# Editing a nanobody against a Ramlibacter toxin

The target is a type II toxin-antitoxin system RelE/ParE family toxin from Ramlibacter, or possibly one domain of it.

Target sequence: MSRVRLDAAARAEFLHEVLYYETVQRGLGRKFRESIDTAVERLLRVPDSGRPEDLDCRRIRVEGFPFSLVYRVEARETVIYAVRNDARQPGYWLERAK

Starting nanobody, numbered sequentially along the chain: QVQLVESGGGSVQAGGSLRLSCAASGSLFDFIVVGWFRQAPGKEREGVAALRVLFGITYYANSVKGRFTVSLDNAKNTVYLQMNSLKPEDTALYYCAAVEDWVRGVLGPDSYDYWGQGTQVTVSA

Predicted structure:
Amino acid sequence: MSRVRLDAAARAEFLHEVLYYETVQRGLGRKFRESIDTAVERLLRVPDSGRPEDLDCRRIRVEGFPFSLVYRVEARETVIYAVRNDARQPGYWLERAK
Amino acid sequence: QVQLVESGGGSVQAGGSLRLSCAASGSLFDFIVVGWFRQAPGKEREGVAALRVLFGITYYANSVKGRFTVSLDNAKNTVYLQMNSLKPEDTALYYCAAVEDWVRGVLGPDSYDYWGQGTQVTVSA
């Protein structure tokens, strides 16, 4: 497995949060992006390490921020279905993964 | 659909310089990595340089390190490849490529989804 892709909705969440954190404090969007990159590199190395979720998805924490990546290992790639704020309702992303 | 268009190719004598440009029809910030590749006749396409868009981190093949520089101009939505101290071995068709995903091997052509049509660089002895 050599690729991690953001689902379209997850990409929108990711870009929104990078921009949001940059408005909170200059450079914070960059730090958020760095924490996402670190989490994704972990997925590339150890895709099965995440906590199980519905629809054969898994969840891994984003260090330093109240976010998790919800993902599923698929035939040719790993797909991230949510860049989930931990305060959001469980399962709001399920339609993306069906 | 994103389109990538290269320009700036041409003929130059060994020791000379050229600057290639890659323009995107959409925002370059939609990409995680933009890369430059080249293919000489009878050879496989090889990675030359790559740039992680948001952080500006650059990667170079050993054969061009110290001679080539990849950069991004946000205002013009354009990525450049500055090629200095050109050698006849640099003669090739040069391609701009991009990907929206995290990939291993940013200099590997299989990692990229979007490709330009290429611009020819010819370096004479």

Every structure and binding change described here is a computational prediction rather than an observation.

## R104D

Under R104D, interaction with the target is predicted to be strongly favored. Arg104, in the binder's CDR3 loop, rests against target Leu44 and hydrogen-bonds to its backbone. Asp104 turns to target Ser2 instead, forming several hydrogen bonds, including one between backbones. A short, acidic side chain probably suits this arginine-rich end of the target. This design becomes the current lead.

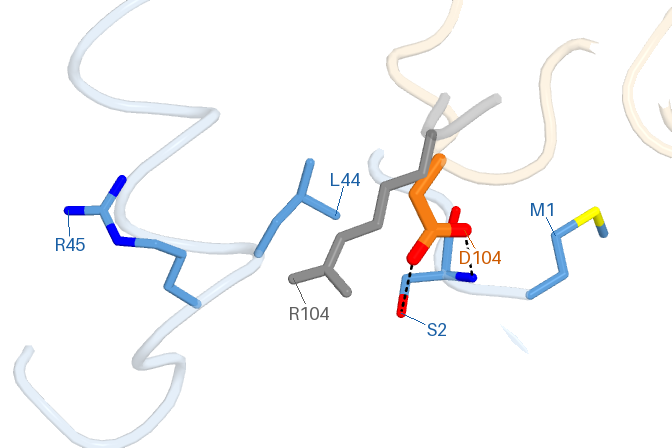
R104D near target Ser2 and Leu44, with the old side chain in gray, the new one in orange and target residues in blue. In every panel, a dashed line is a polar contact in that particular model; a bond that most other predictions lack is treated as absent in the text.

## L54Q and D104I

Carrying L54Q and D104I, the nanobody probably binds far more weakly than the current lead. In the lead, CDR2's Leu54 lies against target Arg33, Glu34 and Asp37, while Asp104 holds target Ser2. The variant has no reliable pose, so either the added polarity at 54 or the lost polarity at 104 could be responsible. Both edits are dropped.

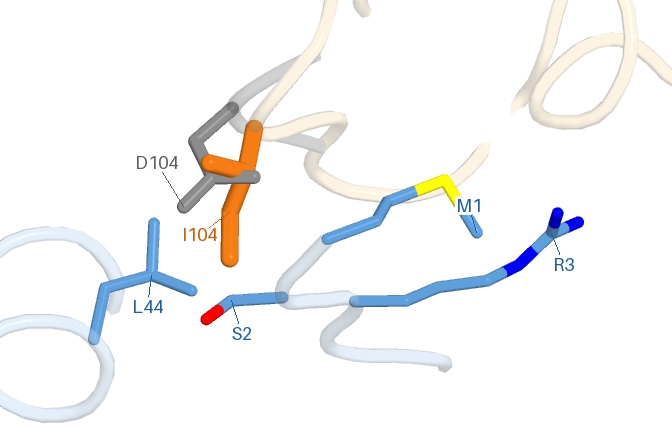
D104I laid onto the earlier design's pose, near target Met1, Ser2, Arg3 and Leu44.

## D101G

For D101G, the prediction is a large loss of affinity. Asp101 in CDR3 sits against target Arg3 and Arg5 and forms salt bridges with Arg3 and Arg11. With glycine, the binder cannot be placed with confidence. Removing the side chain altogether may cost packing and leave the loop too flexible. Asp101 stays.

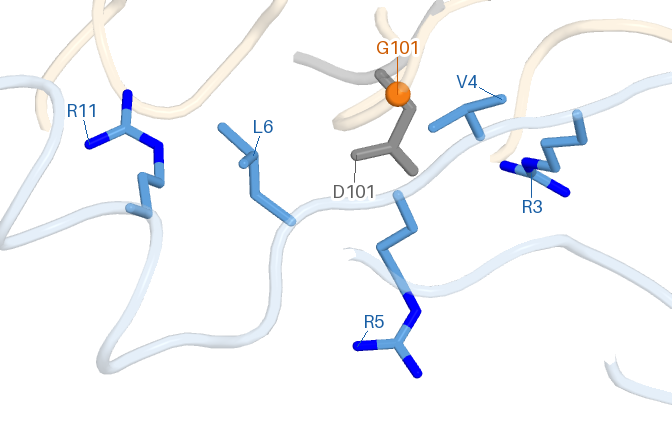
D101G near target Arg3, Arg5 and Arg11.

## E100S

What E100S does, basically, is reduce predicted binding. Glu100 in CDR3 hydrogen-bonds through its backbone to target Arg11, and serine keeps that bond, so the contacts don't explain the drop. Negative charge may help at a distance near the target's arginines. The lead keeps Glu100.

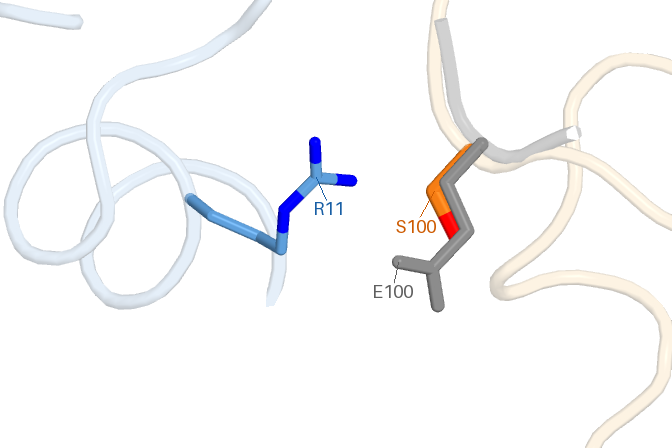
E100S beside target Arg11.

## D104E

Looking at D104E, the predicted effect on binding is very unfavorable. Glu104 still touches target Ser2 and keeps the bond between backbones, but loses aspartate's other hydrogen bonds to it. The charge is unchanged, which suggests that one extra methylene group spoils the fit. Asp104 stays.

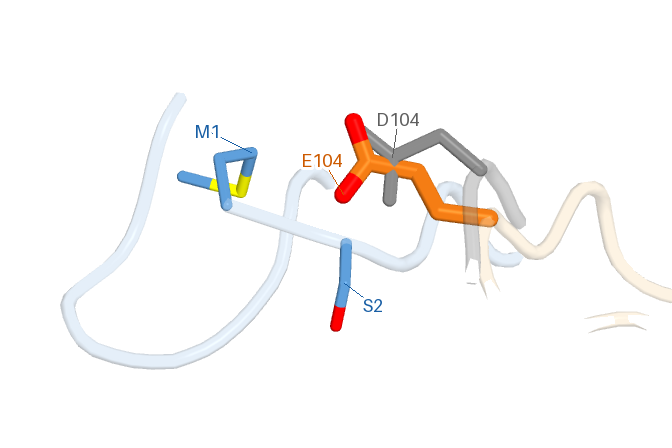
D104E beside target Met1 and Ser2.

## R52K and D110E

With R52K and D110E, interaction with the target is expected to be favored. Arg52 in CDR2 only grazes target Glu41, whereas Lys52 forms salt bridges with both Asp37 and Glu41, a helical turn apart. Binder Leu54 also shifts onto target Phe14. Position 110 in CDR3 just brushes target Met1 and Arg3 either way. The salt bridges are a plausible explanation, though the edits are not tested separately. Both enter the current lead.

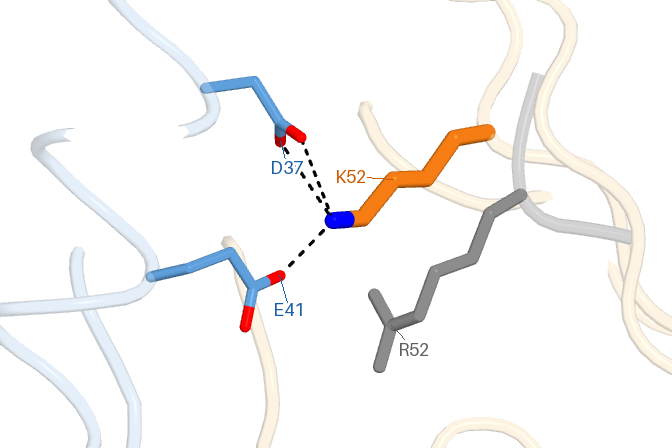
R52K beside target Asp37 and Glu41.

## G56R and E100S

Carrying G56R and E100S, the nanobody is probably a weaker binder than the current lead. Neither position 56 in CDR2 nor position 100 holds a lasting contact with the target, before or after, so the contacts offer no explanation. E100S has already fared worse alone, leaving the arginine's role unclear. Neither is kept.

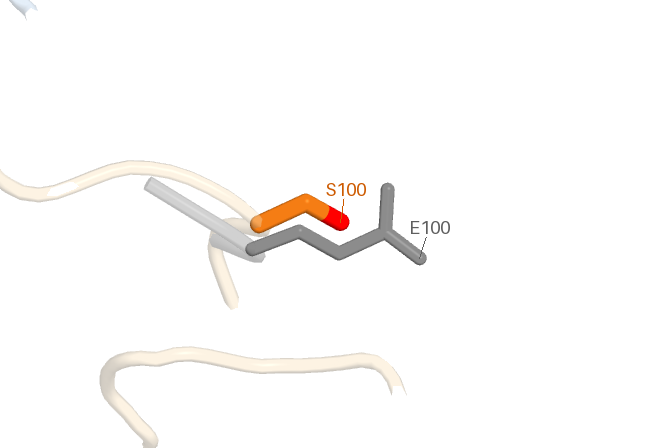
E100S, with no target residue close enough to be drawn.

## I32Y and F55N

For I32Y with F55N, the prediction is essentially no change in affinity. Ile32 in CDR1 hardly reaches target Arg11, while Tyr32 lies against Asp37 and Glu41 and hydrogen-bonds to the latter. In CDR2, Asn55 gives up phenylalanine's contacts with target Phe14, Arg33 and Asp37, and binder Lys52 loses its bridge to Asp37. Gains and losses may cancel. The lead is unchanged.

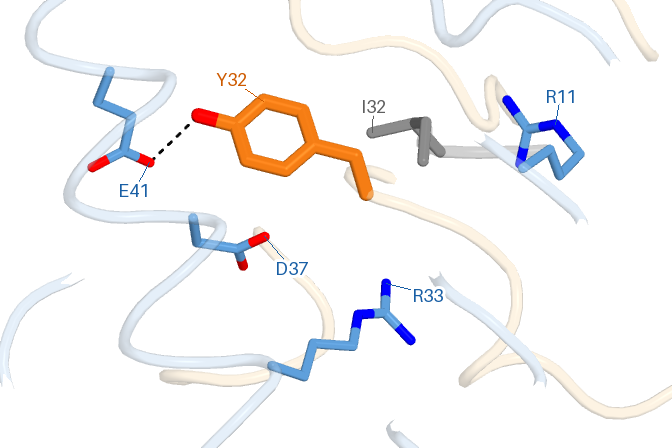
I32Y near target Arg11, Arg33, Asp37 and Glu41.

## L54D

What L54D does is weaken modelled binding. The binder's Leu54 touches target Phe14 and makes a backbone hydrogen bond to Arg33. Asp54 loses both interactions and settles against Arg33 without forming a salt bridge. Leucine's nonpolar surface probably fits this spot better than a charge that is costly to pull out of water. Leu54 stays.

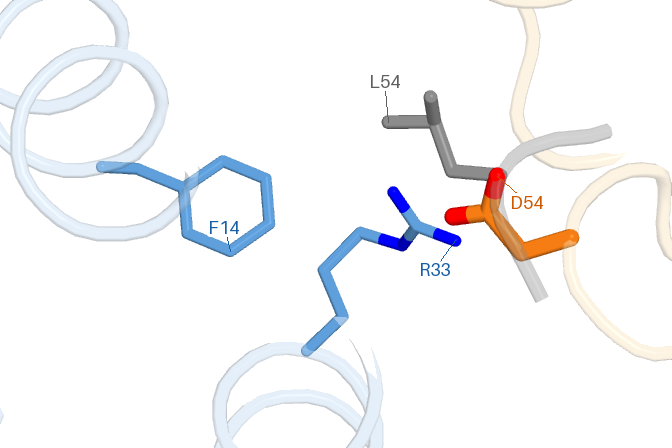
L54D near target Phe14 and Arg33.

## F29Q and Y112I

Looking at F29Q with Y112I, the computed verdict on binding is strongly unfavorable. Phe29 in CDR1 and Tyr112 in CDR3 only skim target Arg11 and Arg3, respectively, yet the variant finds no dependable pose. Such faint contacts don't account for that, though either aromatic ring might support the shape of its loop. Both edits are dropped.

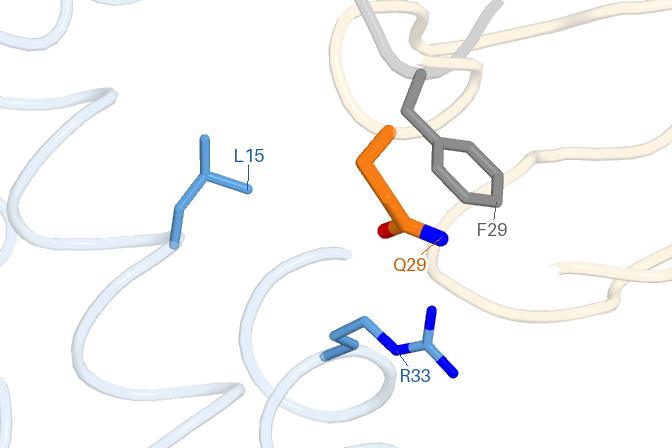
F29Q near target Leu15 and Arg33.

## K52R and E110M

Under K52R and E110M, interaction with the target is predicted to be disfavored. The binder's Arg52 keeps the salt bridge to target Glu41 but loses the one to Asp37, and binder Leu54 leaves target Phe14. Met110 remains as peripheral as glutamate was. This fits a preference for lysine at 52, although the lost charge at 110 could also matter. The lead stands.

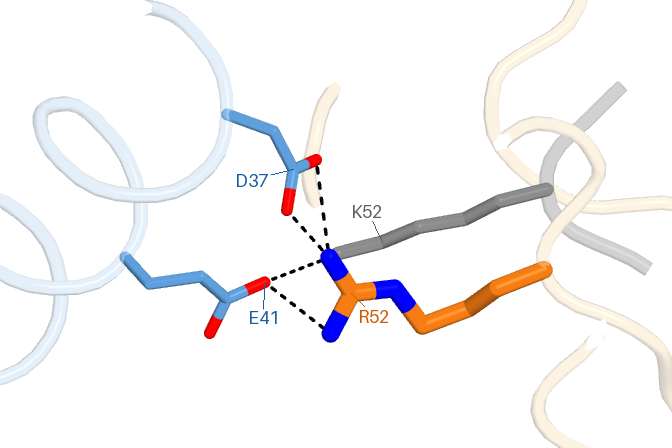
K52R beside target Asp37 and Glu41.

## K52N and D113Y

Carrying K52N and D113Y, the nanobody probably binds much more weakly than the current lead. The edits remove the charges that pair binder Lys52 with target Asp37 and Glu41, and CDR3's Asp113 with target Arg3. No trustworthy pose emerges. Losing salt bridges in two loops is a likely cause, but the blame can't be divided. Neither edit is kept.

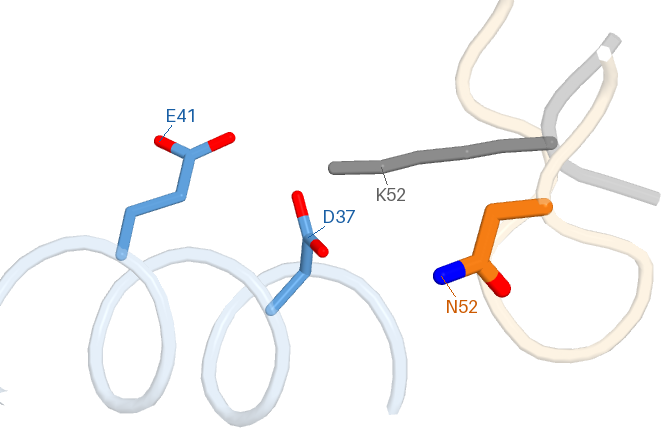
K52N beside target Asp37 and Glu41.

## D101S and E110F

For D101S with E110F, predicted affinity stays about level. The binder's Ser101 still leans on target Arg3 but loses the salt bridge and the contact with Arg5. It also removes a negative charge near target Glu77, and binder Trp102 gains contact with target Val4. Phe110 hardly reaches the target. Unless it compensates somehow, the earlier trouble with glycine at 101 probably involves more than charge. The lead is unchanged.

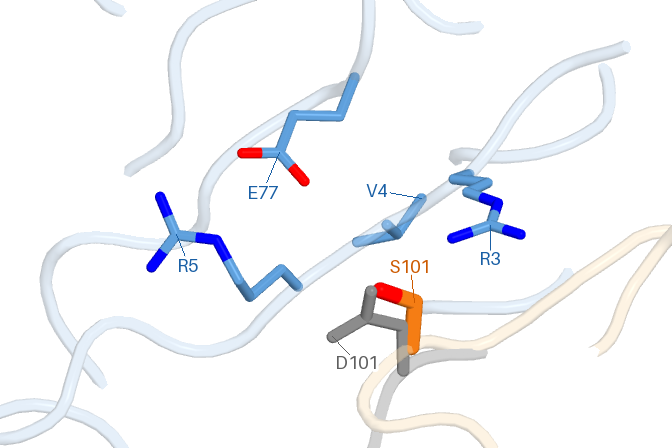
D101S near target Arg3, Val4, Arg5 and Glu77.

## F55K

What F55K does, basically, is leave predicted binding as it was. The binder's Phe55 lies against target Phe14, Arg33 and Asp37. Lys55 instead touches Glu34, forms a salt bridge with Asp37 and hydrogen-bonds to Thr38. Binder Lys52 loses its own bridge to Asp37, so the new lysine seems mostly to take over an existing partner. The edit is not adopted here.

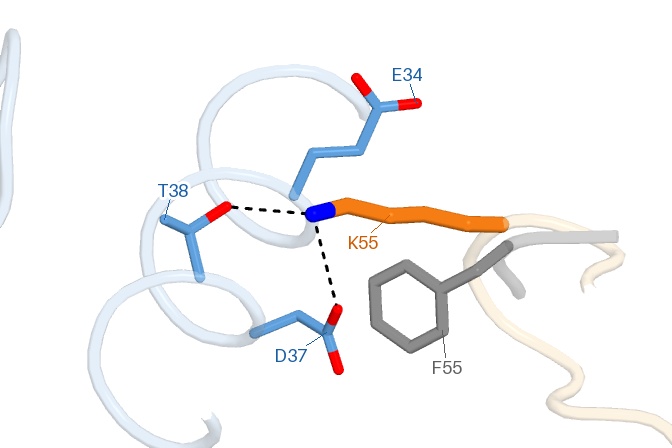
F55K near target Glu34, Asp37 and Thr38, with the old binder laid onto the new pose.

## D104Q and D113Q

Looking at D104Q with D113Q, the predicted effect on binding is unfavorable. The binder's Gln104 touches target Ser2 and Leu44 but loses the backbone hydrogen bond to Ser2. Gln113 only brushes target Arg3, where aspartate makes a salt bridge. Longer, neutral side chains appear to serve this basic patch less well, though either edit could dominate. Both aspartates stay.

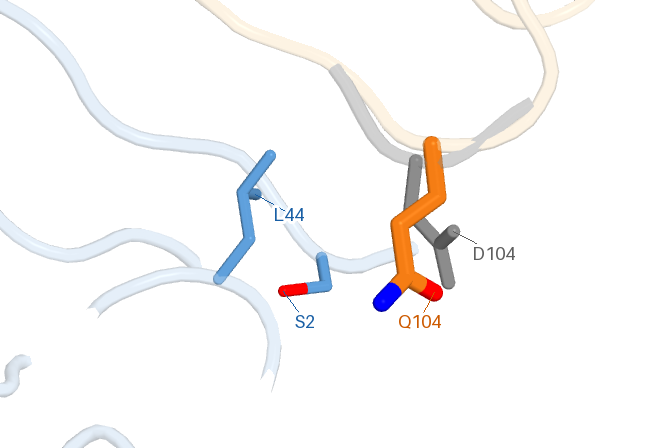
D104Q near target Ser2 and Leu44.

## W102N

Under W102N, interaction with the target is expected to be strongly disfavored. Trp102 in CDR3 nestles against target Leu6, Ile36 and Val40, hydrogen-bonds to Asp37 and pairs its backbone with that of Val4. With asparagine, the binder has no convincing pose. A small polar side chain presumably cannot fill this hydrophobic space between strand and helix. Trp102 stays.

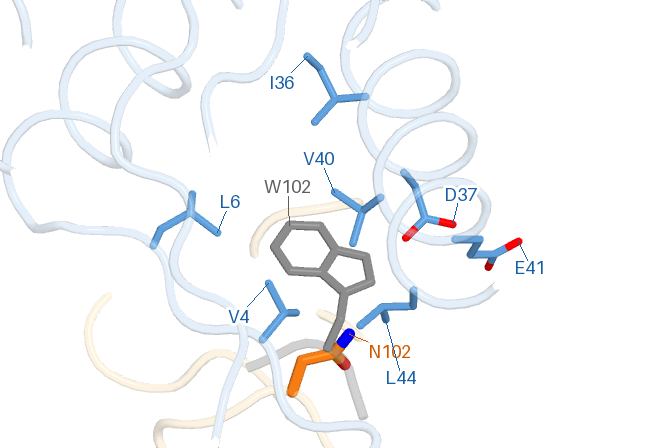
W102N among target Val4, Leu6, Ile36, Asp37 and Val40.

## F55K and G105R

Carrying F55K and G105R, the nanobody is probably a stronger binder than the current lead. Its Lys55 again trades phenylalanine's packing for a salt bridge with target Asp37, displacing binder Lys52 there, and a hydrogen bond to Thr38. Since F55K alone is neutral, the gain points to G105R, at least alongside Lys55. The contacts don't show why, as neither glycine nor arginine at this CDR3 position touches the target consistently. Both edits are kept.

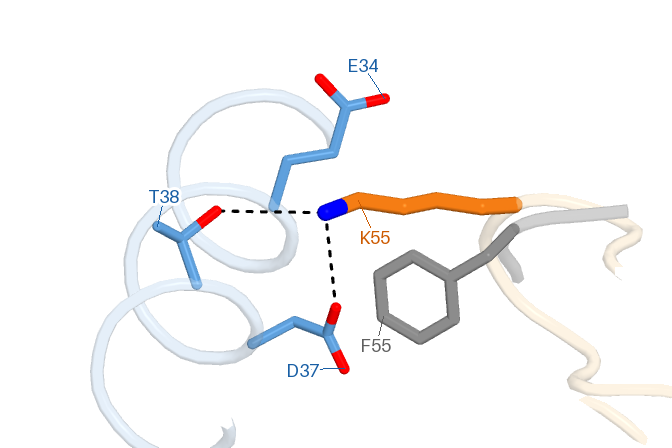
F55K near target Glu34, Asp37 and Thr38, with the old binder laid onto the new pose.

## The resulting design

The best design overall carries R52K, F55K, R104D, G105R and D110E. It has a confidently modelled interface and is predicted to bind far better than the starting nanobody.

Final sequence: QVQLVESGGGSVQAGGSLRLSCAASGSLFDFIVVGWFRQAPGKEREGVAALKVLKGITYYANSVKGRFTVSLDNAKNTVYLQMNSLKPEDTALYYCAAVEDWVDRVLGPESYDYWGQGTQVTVSA

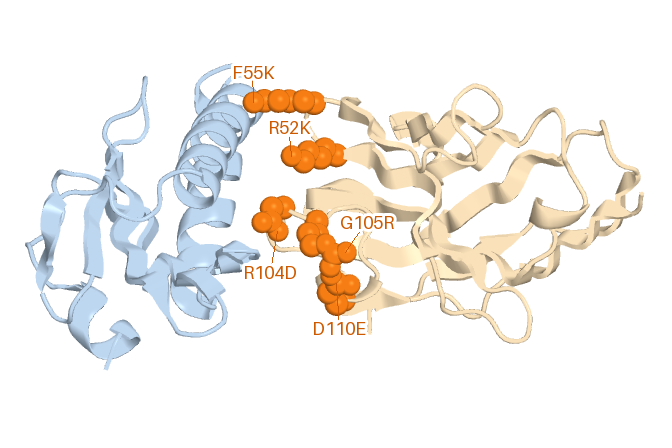
The whole final complex, with the target in pale blue, the binder in pale orange and side chains that differ from the start as orange spheres.

## What this target wants from a binder

The predictions favor a CDR3 that runs along the target's N-terminal strand. Binder Trp102 anchors it, pairing with the backbone of target Val4 and setting a large ring against Leu6, Ile36, Val40 and Leu44. Around it, acidic binder residues suit the basic surface: Asp104 at target Ser2, Asp113 at Arg3, and Asp101 at Arg3 and Arg11, although serine appears tolerable at 101. Glu100 is preferred over serine.

Along the target's helix, the predictions favor positive charge from CDR2 facing Asp37 and Glu41, with lysine at 52 and nonpolar leucine at 54. Position 55 accepts phenylalanine or lysine, and Arg105 helps alongside the lysine for reasons that remain unclear.

The changes to avoid, by these predictions, are a small polar residue at 102, glycine at 101, aspartate at 54, and longer side chains at 104, even glutamate. Designs that remove the charge at 52 or 113, or replace Phe29 and Tyr112, also fare poorly, though that evidence comes only from paired edits.